# Substitutions in a nanobody against EPS8-like protein 3

The target is epidermal growth factor receptor kinase substrate 8-like protein 3.

Target sequence, possibly a single domain: APFPGLARALYEFRGRNPQELSVRMGDTLQVLDQRKKWWLVQDSQGEKGYVPSNILEPLGQGPPNLHPNSSPAEVTAWLKDKGFSRVTVRCLGVLTGHQLLQMSPEELRAVCPEEWRRVLFKLSSVRTSLGVRD

Starting nanobody, numbered sequentially along its chain: QVQLVESGGGLVQPGGSLRLSCAASGFSISRNRVGWYRQAPGKQRELVARFISFGLAIYADSVKGRFTISGDNAKNTVYLQMNSLKPEDTAVYYCNAPSRLSVFSEDEIHYWGQGTQVTVSS

The predicted pose of the binder on its target:
């Protein structure tokens, strides 16, 4: 069966044997096979190995997630998924997740005056979700 | 220890130009939001410009088209180029860097420079 999805590592994992792939927080991985607690993935250099499934976040199969390590392309995808206007996406989509999450309400209002409250609300939800994962 | 040191203020005639500098130490300007505020006599301190990231800056309406904020990562310095200066631009200009304690917190610490005087007068 096809494995169309990408996943991102939510945490660092150091492989303990040749079957396991070492990954860093924020790495994007191609999912090749799924077992209960372990997924076979491939990194950007073509290296394959098993990684614990509980540290992976599927990217290409479900709604985009926003993370401090999100690239501008991933921020753009998140903004589009949340239904923000083309202007908002263009203005904020140049930012990394870290940069976006650091913006104050006043800065958001200055950049996207029509939608800043909705942006702020969504960012607050993301911060809460990330804090719970600690 | 974060330090912000402003320089470049002075006396200039209306229509003139000045370039303010804010040398930062203790953090990287590429990873932090650095900006300029000003305070005129009898008025509250107001945001003039803020450098959010590469490619995104915010300006007060009163300075749009006249002022430009920029950065030099090699010198860890933020600049404010002020053109077409008006008497209304007379103020003490402060460099500022707000920083969240973490991306999970809404609390901010604000770092301020000492200020540099800009006077626009005939």
């Amino acid at each position: 069966a096809p494995f169309p999805g990408l996943a991102r590592a939510l945490y660092e994992f150091r492989g303990r044997n040749p079957q396991e792939l070492s990954v860093r927080m924020g790495d994007t991985l191609q999912v090749l096979d799924q077992r209960k607690k372990w997924w076979l993935v491939q990194d950007s250099q073509g290296e394959k190995g098993y990684v614990p499934s509980n540290i992976l976040e599927p990217l290409g199969q479900g709604p985009p997630n926003l993370h401090p390590n999100s690239s501008p392309a991933e921020v753009t995808a998140w903004l589009k998924d949340k239904g923000f206007s083309r202007v908002t996406v263009r203005c904020l989509g140049v930012l990394t997740g870290h940069q976006l999450l650091q913006m104050s309400p006043e800065e958001l209002r200055a950049v996207c005056p029509e939608e800043w409250r909705r942006v702020l609300f969504k960012l607050s939800s993301v911060r809460t979700s990330l804090g719970v994962r600690d | 220890q974060v330090q912000l040191v402003e320089s470049g203020g002075g006396l200039v005639q209306p229509g003139g130009s000045l370039r303010l500098s804010c040398a930062a130490s203790g953090f990287s300007i590429s990873r932090n939001r650095v900006g300029w505020y000003r305070q005129a006599p009898g008025k509250q301190r107001e945001l003039v410009a803020r450098f959010i990231s590469f490619g995104l800056a915010i300006y007060a309406d009163s300075v749009k088209g006249r002022f430009t904020i920029s950065g030099d990562n090699a010198k860890n310095t933020v600049y404010l180029q002020m053109n077409s200066l008006k008497p209304e631009d007379t103020a003490v200009y402060y460099c500022n860097a707000p920083s969240r304690l973490s991306v999970f917190s809404e609390d901010e610490i604000h770092y301020w420079g000492q200020g540099t005087q800009v006077t626009v007068s005939s």

All structures and binding effects here are model predictions, so experiments might show something different.

## Round 1: R50K

With R50K, predicted affinity goes up. Binder R50, in CDR2, lies against target E107 and forms a salt bridge with it. Lysine preserves both interactions with a smaller charged group.

Elsewhere, binder R33 stops packing against target E107, and binder R100 loses hydrogen bonds to the backbone of target L101 and M103. The contacts therefore do not explain the gain. K50 enters the baseline, the best design so far.

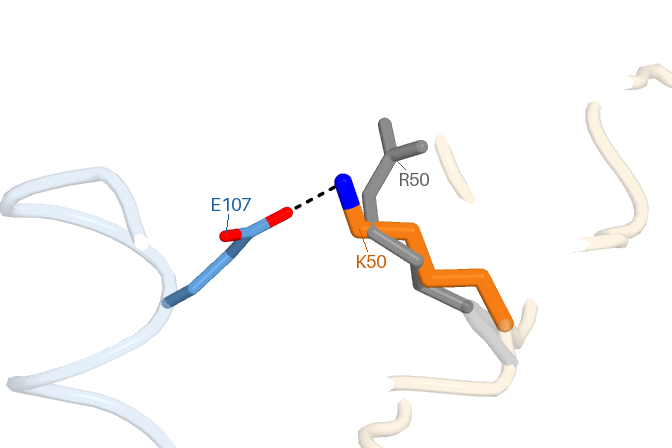
R50K beside target E107, with the old side chain in gray, the new one in orange and the target in blue. Dashes in these pictures mark polar contacts in a single prediction; the text goes by what most predictions agree on, which may be fewer bonds.

## Round 2: G55E and V103Y

Here is what G55E and V103Y do to this binder: they raise its predicted affinity. In CDR2, G55 only grazes target V94, whereas glutamate supplies a side chain that rests against it.

In CDR3, V103 contacts target P68 and L101. Tyrosine keeps both, reaches target Q102 and hydrogen-bonds to target H98. A broad ring with a polar tip plausibly suits this partly nonpolar, partly polar surface, although the two substitutions cannot be credited separately. Both are carried forward.

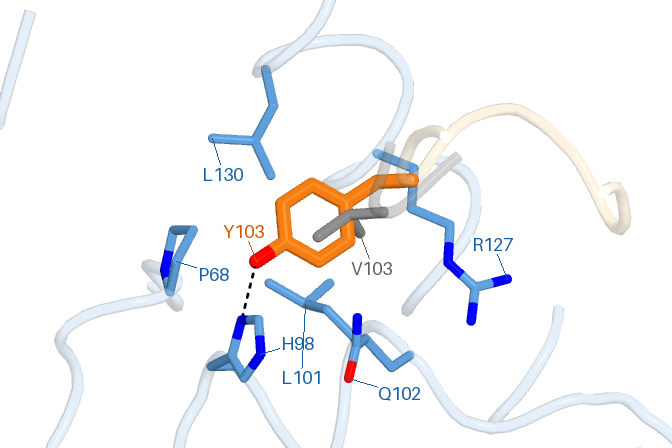
V103Y among target P68, H98, L101 and Q102, with the old binder laid onto the new pose.

## Round 3: I52Y

Under I52Y, predicted binding to the target is far worse. Binder I52, in CDR2, nestles against target L95, M103 and E107. The variant cannot be placed reliably on the target, so its contacts are unknown. A reasonable inference is that tyrosine is too bulky for the space isoleucine fills. The baseline keeps I52.

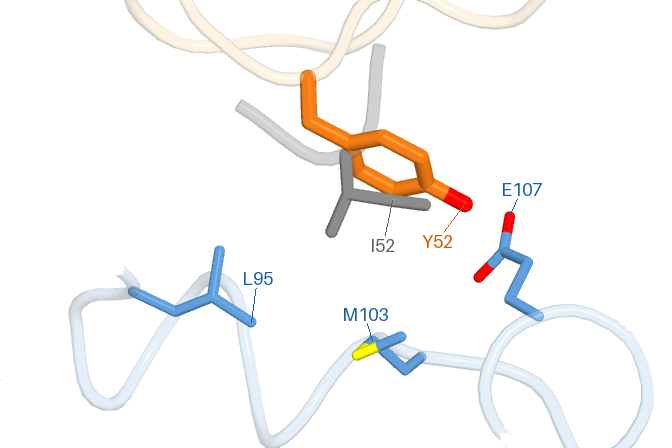
I52Y near target L95, M103 and E107, with the variant laid onto the baseline pose.

## Round 4: L56I and I58F

With L56I and I58F, computed affinity goes sharply down. In the baseline CDR2, L56 touches target L95 and V111, while I58 lies against target E107 and A110. No dependable bound arrangement emerges for the variant.

Both replacements are hydrophobic, which points to shape as the problem: isoleucine branches closer to the backbone than leucine, and phenylalanine adds a large rigid ring. Either could be responsible, and neither is kept.

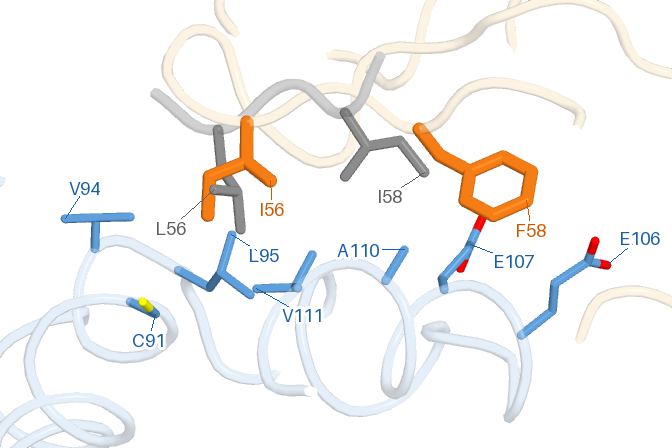
L56I and I58F with target residues including L95, E107, A110 and V111.

## Round 5: L56M and A57Q

Together, L56M and A57Q leave this binder's predicted affinity about unchanged. The flexible methionine retains leucine's contacts with target L95 and V111 and adds target L92 and M103. Neighbouring binder position 57 makes no lasting contact as either alanine or glutamine.

Binder R31 and R33 gain hydrogen bonds to target H98 and Q99, respectively. However, binder I52 loses target L95 and M103, and binder R100 loses its bond to the backbone of target Q102. The gains and losses may cancel. The baseline stands.

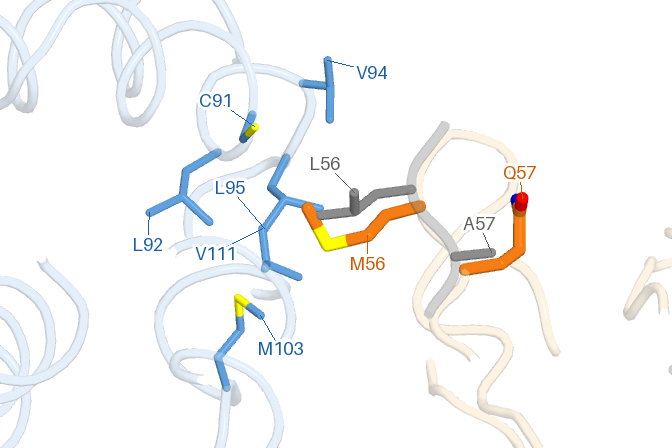
L56M and A57Q with target residues including L92, L95, M103 and V111.

## Round 6: L56M and D107E

Under L56M and D107E, modelled binding is worse. Methionine again keeps target L95 and V111, this time adding target C91. Binder position 107, in CDR3 and distinct from target E107, has no steady contact before or after.

Binder I58 gains target V111, but binder E55 leaves target V94 and binder R100 loses its bond to the backbone of target Q102. Methionine has now twice added contacts without an overall gain, though never as a lone substitution. The pair is dropped.

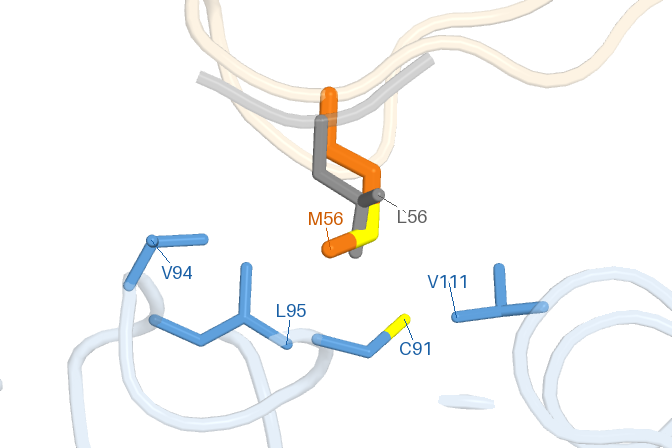
L56M beside target C91, V94, L95 and V111.

## Round 7: L56S and Y103G

With L56S and Y103G, expected affinity falls steeply. The variant has no trustworthy pose, so the explanation rests on what is removed. Small, polar serine replaces the leucine that covers target L95 and V111. Glycine deletes the tyrosine side chain that meets target P68, L101 and Q102 and bonds to H98. Stripping two patches at once probably leaves too little complementary surface. The baseline is retained.

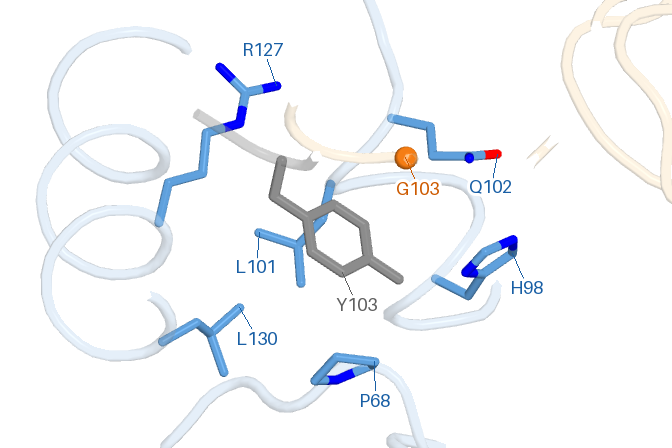
Y103G near target P68, H98, L101 and Q102, with the variant laid onto the baseline pose.

## Round 8: I52N and L56F

Here is what I52N and L56F do to this binder: they greatly lower its predicted affinity. Binder I52 and L56 share target L95, with the former also meeting target M103 and E107 and the latter target V111.

The variant's placement is too uncertain to assign new contacts. Asparagine may bring an unsatisfied amide into largely nonpolar surroundings, and phenylalanine may crowd them. Neither is carried forward.

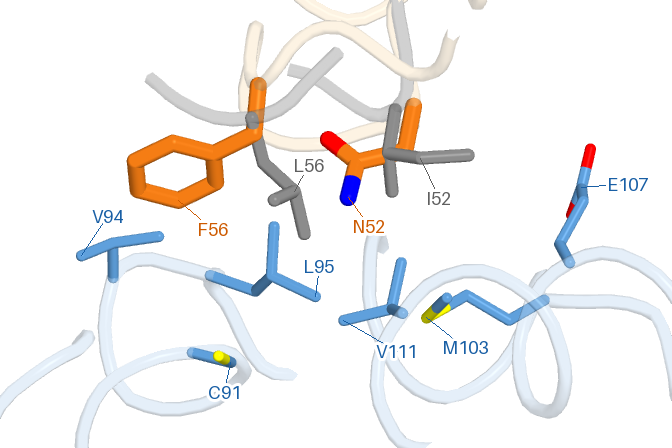
I52N and L56F near target L95, M103, E107 and V111, with the variant laid onto the baseline pose.

## Round 9: S53N

Under S53N, predicted binding is essentially unaffected. Binder S53, in CDR2, only brushes target L95 and Q99. Asparagine settles against target Q99 and hydrogen-bonds both to it and to the backbone of target V94.

Meanwhile, binder R100 loses its packing against target Q102 and its bond to that residue's backbone. This loss, along with the cost of removing water from an amide, may offset the new bonds. S53 stays.

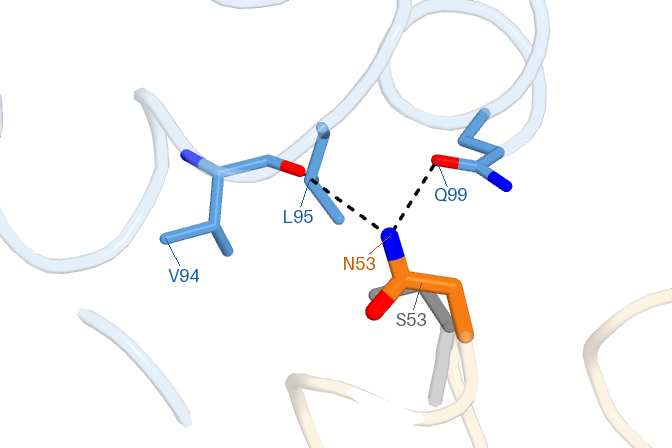
S53N beside target V94, L95 and Q99.

## Round 10: S99T

With S99T, computed affinity stays roughly flat. Binder S99, in CDR3, has no consistent contact, and the slightly larger threonine only skims target Q102. Binder I58 gains target V111, while binder R100 rearranges its hydrogen bonds with target Q102 and M103. An extra methyl group at this fringe position seems to matter little, and the baseline keeps serine.

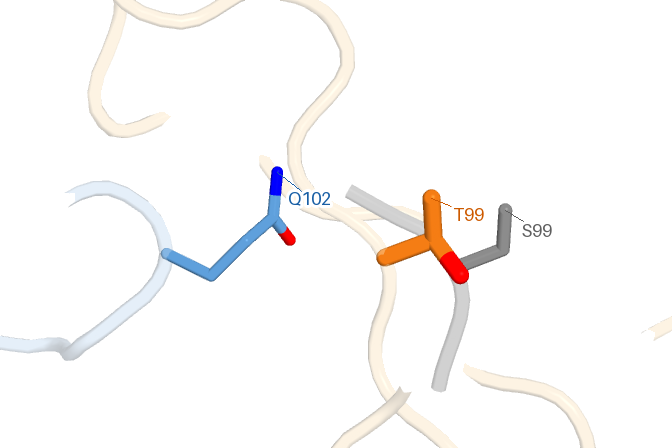
S99T beside target Q102.

## Round 11: R33N and Y103N

The effect of R33N and Y103N on this binder is a large drop in predicted affinity. Binder R33, in CDR1, forms a salt bridge with target E107 and bonds to the backbone of target Q102. Binder Y103 covers target P68, L101 and Q102 and bonds to target H98.

The variant yields no convincing complex. Asparagine can form hydrogen bonds, but it lacks arginine's charge and reach and tyrosine's aromatic surface. Either shortfall could matter, and both substitutions are discarded.

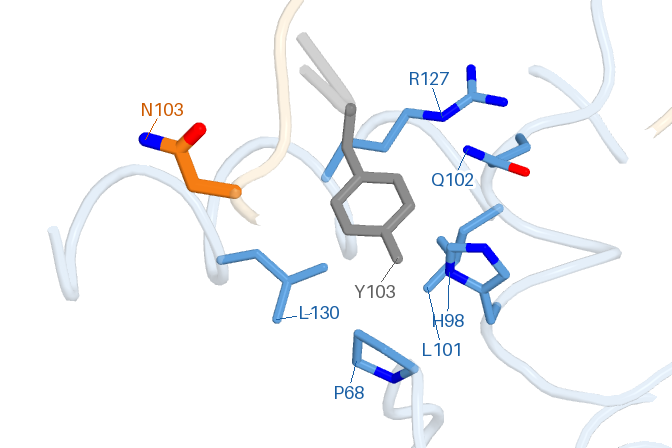
Y103N near target P68, H98, L101 and Q102, with the variant laid onto the baseline pose.

## Round 12: F104V and D107E

Under F104V and D107E, modelled binding is better. In CDR3, F104 rests on target R127 and G131, which the smaller valine scarcely reaches. Binder position 107 still has no stable contact.

Binder Y103 now bonds through its backbone to target R127 and lies against target L130. Binder I58 gains target V111, although binder R100 loses its bond to the backbone of target Q102. A smaller neighbour may let Y103 seat more fully, but a contribution from D107E cannot be excluded. Both join the baseline.

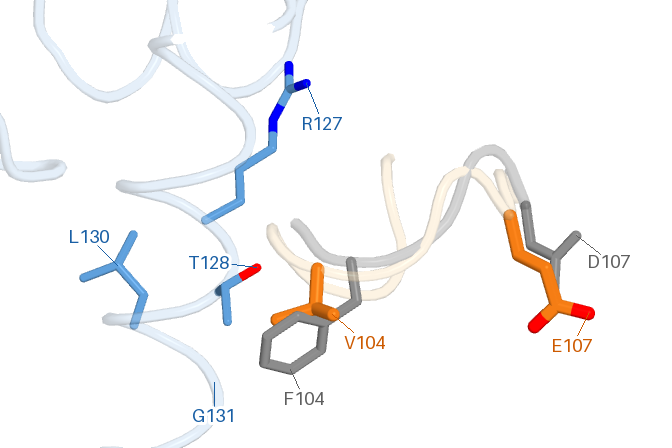
F104V and D107E with target R127, T128, L130 and G131.

## Round 13: I52V and I58L

With I52V and I58L, predicted affinity goes far down. Valine at binder position 52 keeps target L95 and M103 but loses target E107. Leucine at position 58 keeps target E107 and A110 but loses target V111.

Binder Y103 also trades its backbone hydrogen bond to target R127 for simple packing, and binder S53 gains contact with target Q99. So large a penalty for such conservative changes suggests that CDR2 needs a precise fit at one or both positions. Both isoleucines stay.

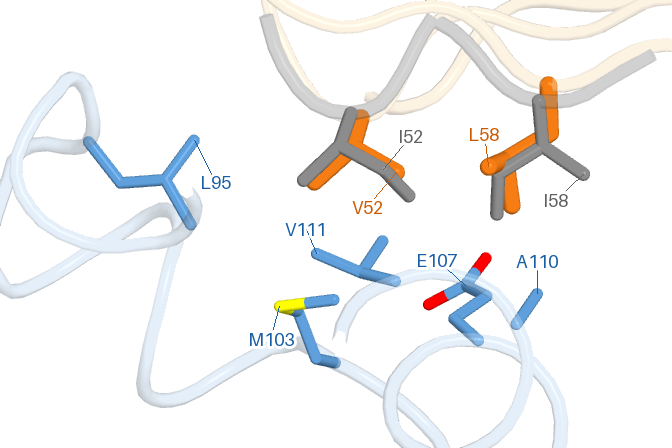
I52V and I58L with target L95, M103, E107, A110 and V111.

## Round 14: R33G and V104R

Here is what R33G and V104R do to this binder: they lower its expected affinity. Glycine gives up R33's salt bridge and packing with target E107 and its bond to the backbone of target Q102. Arginine at position 104 lies against target T128 and G131, where valine only grazes R127 and G131.

Binder N32 gains a hydrogen bond to target H98, while binder I58 and E106 lose target V111 and P105, respectively. The missing salt bridge is a likely cause of the decline, though it is not isolated. The baseline holds.

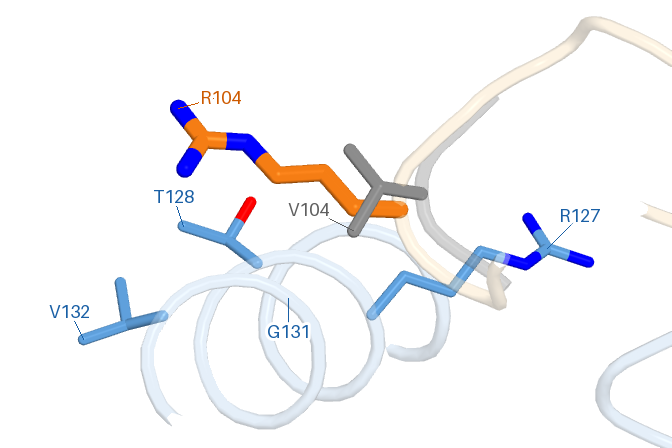
V104R beside target R127, T128, G131 and V132.

## Round 15: A57Q

Under A57Q, predicted binding is better. Neither residue at this CDR2 position makes a sustained contact with the target. Binder R100 gains a hydrogen bond to the backbone of target M103, and binder E106 loses target P105, so the benefit may be indirect; the contacts do not settle its cause.

A57Q gave no gain alongside L56M in round 5. Methionine may have masked it, but the baseline also differed. Q57 is adopted.

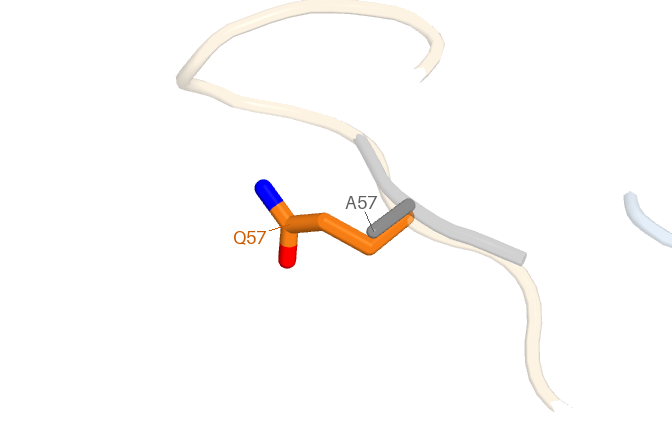
A57Q, with no target residue close enough to be drawn.

## The resulting design and the target's preferences

The best design overall carries R50K, G55E, A57Q, V103Y, F104V and D107E. It is predicted to bind far better than the starting nanobody, with a confidently modelled interface.

Final sequence: QVQLVESGGGLVQPGGSLRLSCAASGFSISRNRVGWYRQAPGKQRELVAKFISFELQIYADSVKGRFTISGDNAKNTVYLQMNSLKPEDTAVYYCNAPSRLSYVSEEEIHYWGQGTQVTVSS

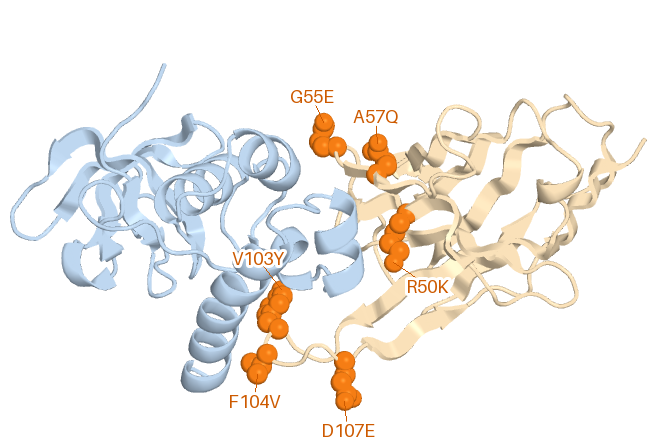
The whole final complex, with the target in pale blue, the binder in pale orange and side chains that differ from the start as orange spheres.

The predictions favor positive charge beside target E107, supplied by binder R33 and K50. They also favor closely fitted aliphatic side chains, binder I52, L56 and I58, over the patch formed by target L95, M103, A110 and V111.

In CDR3, they favor a large aromatic with a hydrogen-bonding tip: binder Y103 spans target P68, H98, L101, Q102 and L130, while binder R100 engages target Q102 and M103. Binder E55 against target V94 and a small V104 belong to favored pairs, and Q57 helps without steady direct contact.

The predictions argue against resizing or reshaping the CDR2 aliphatic trio, making it polar, or shortening binder R33 or Y103. Of these warnings, only the one against I52Y rests on a lone substitution.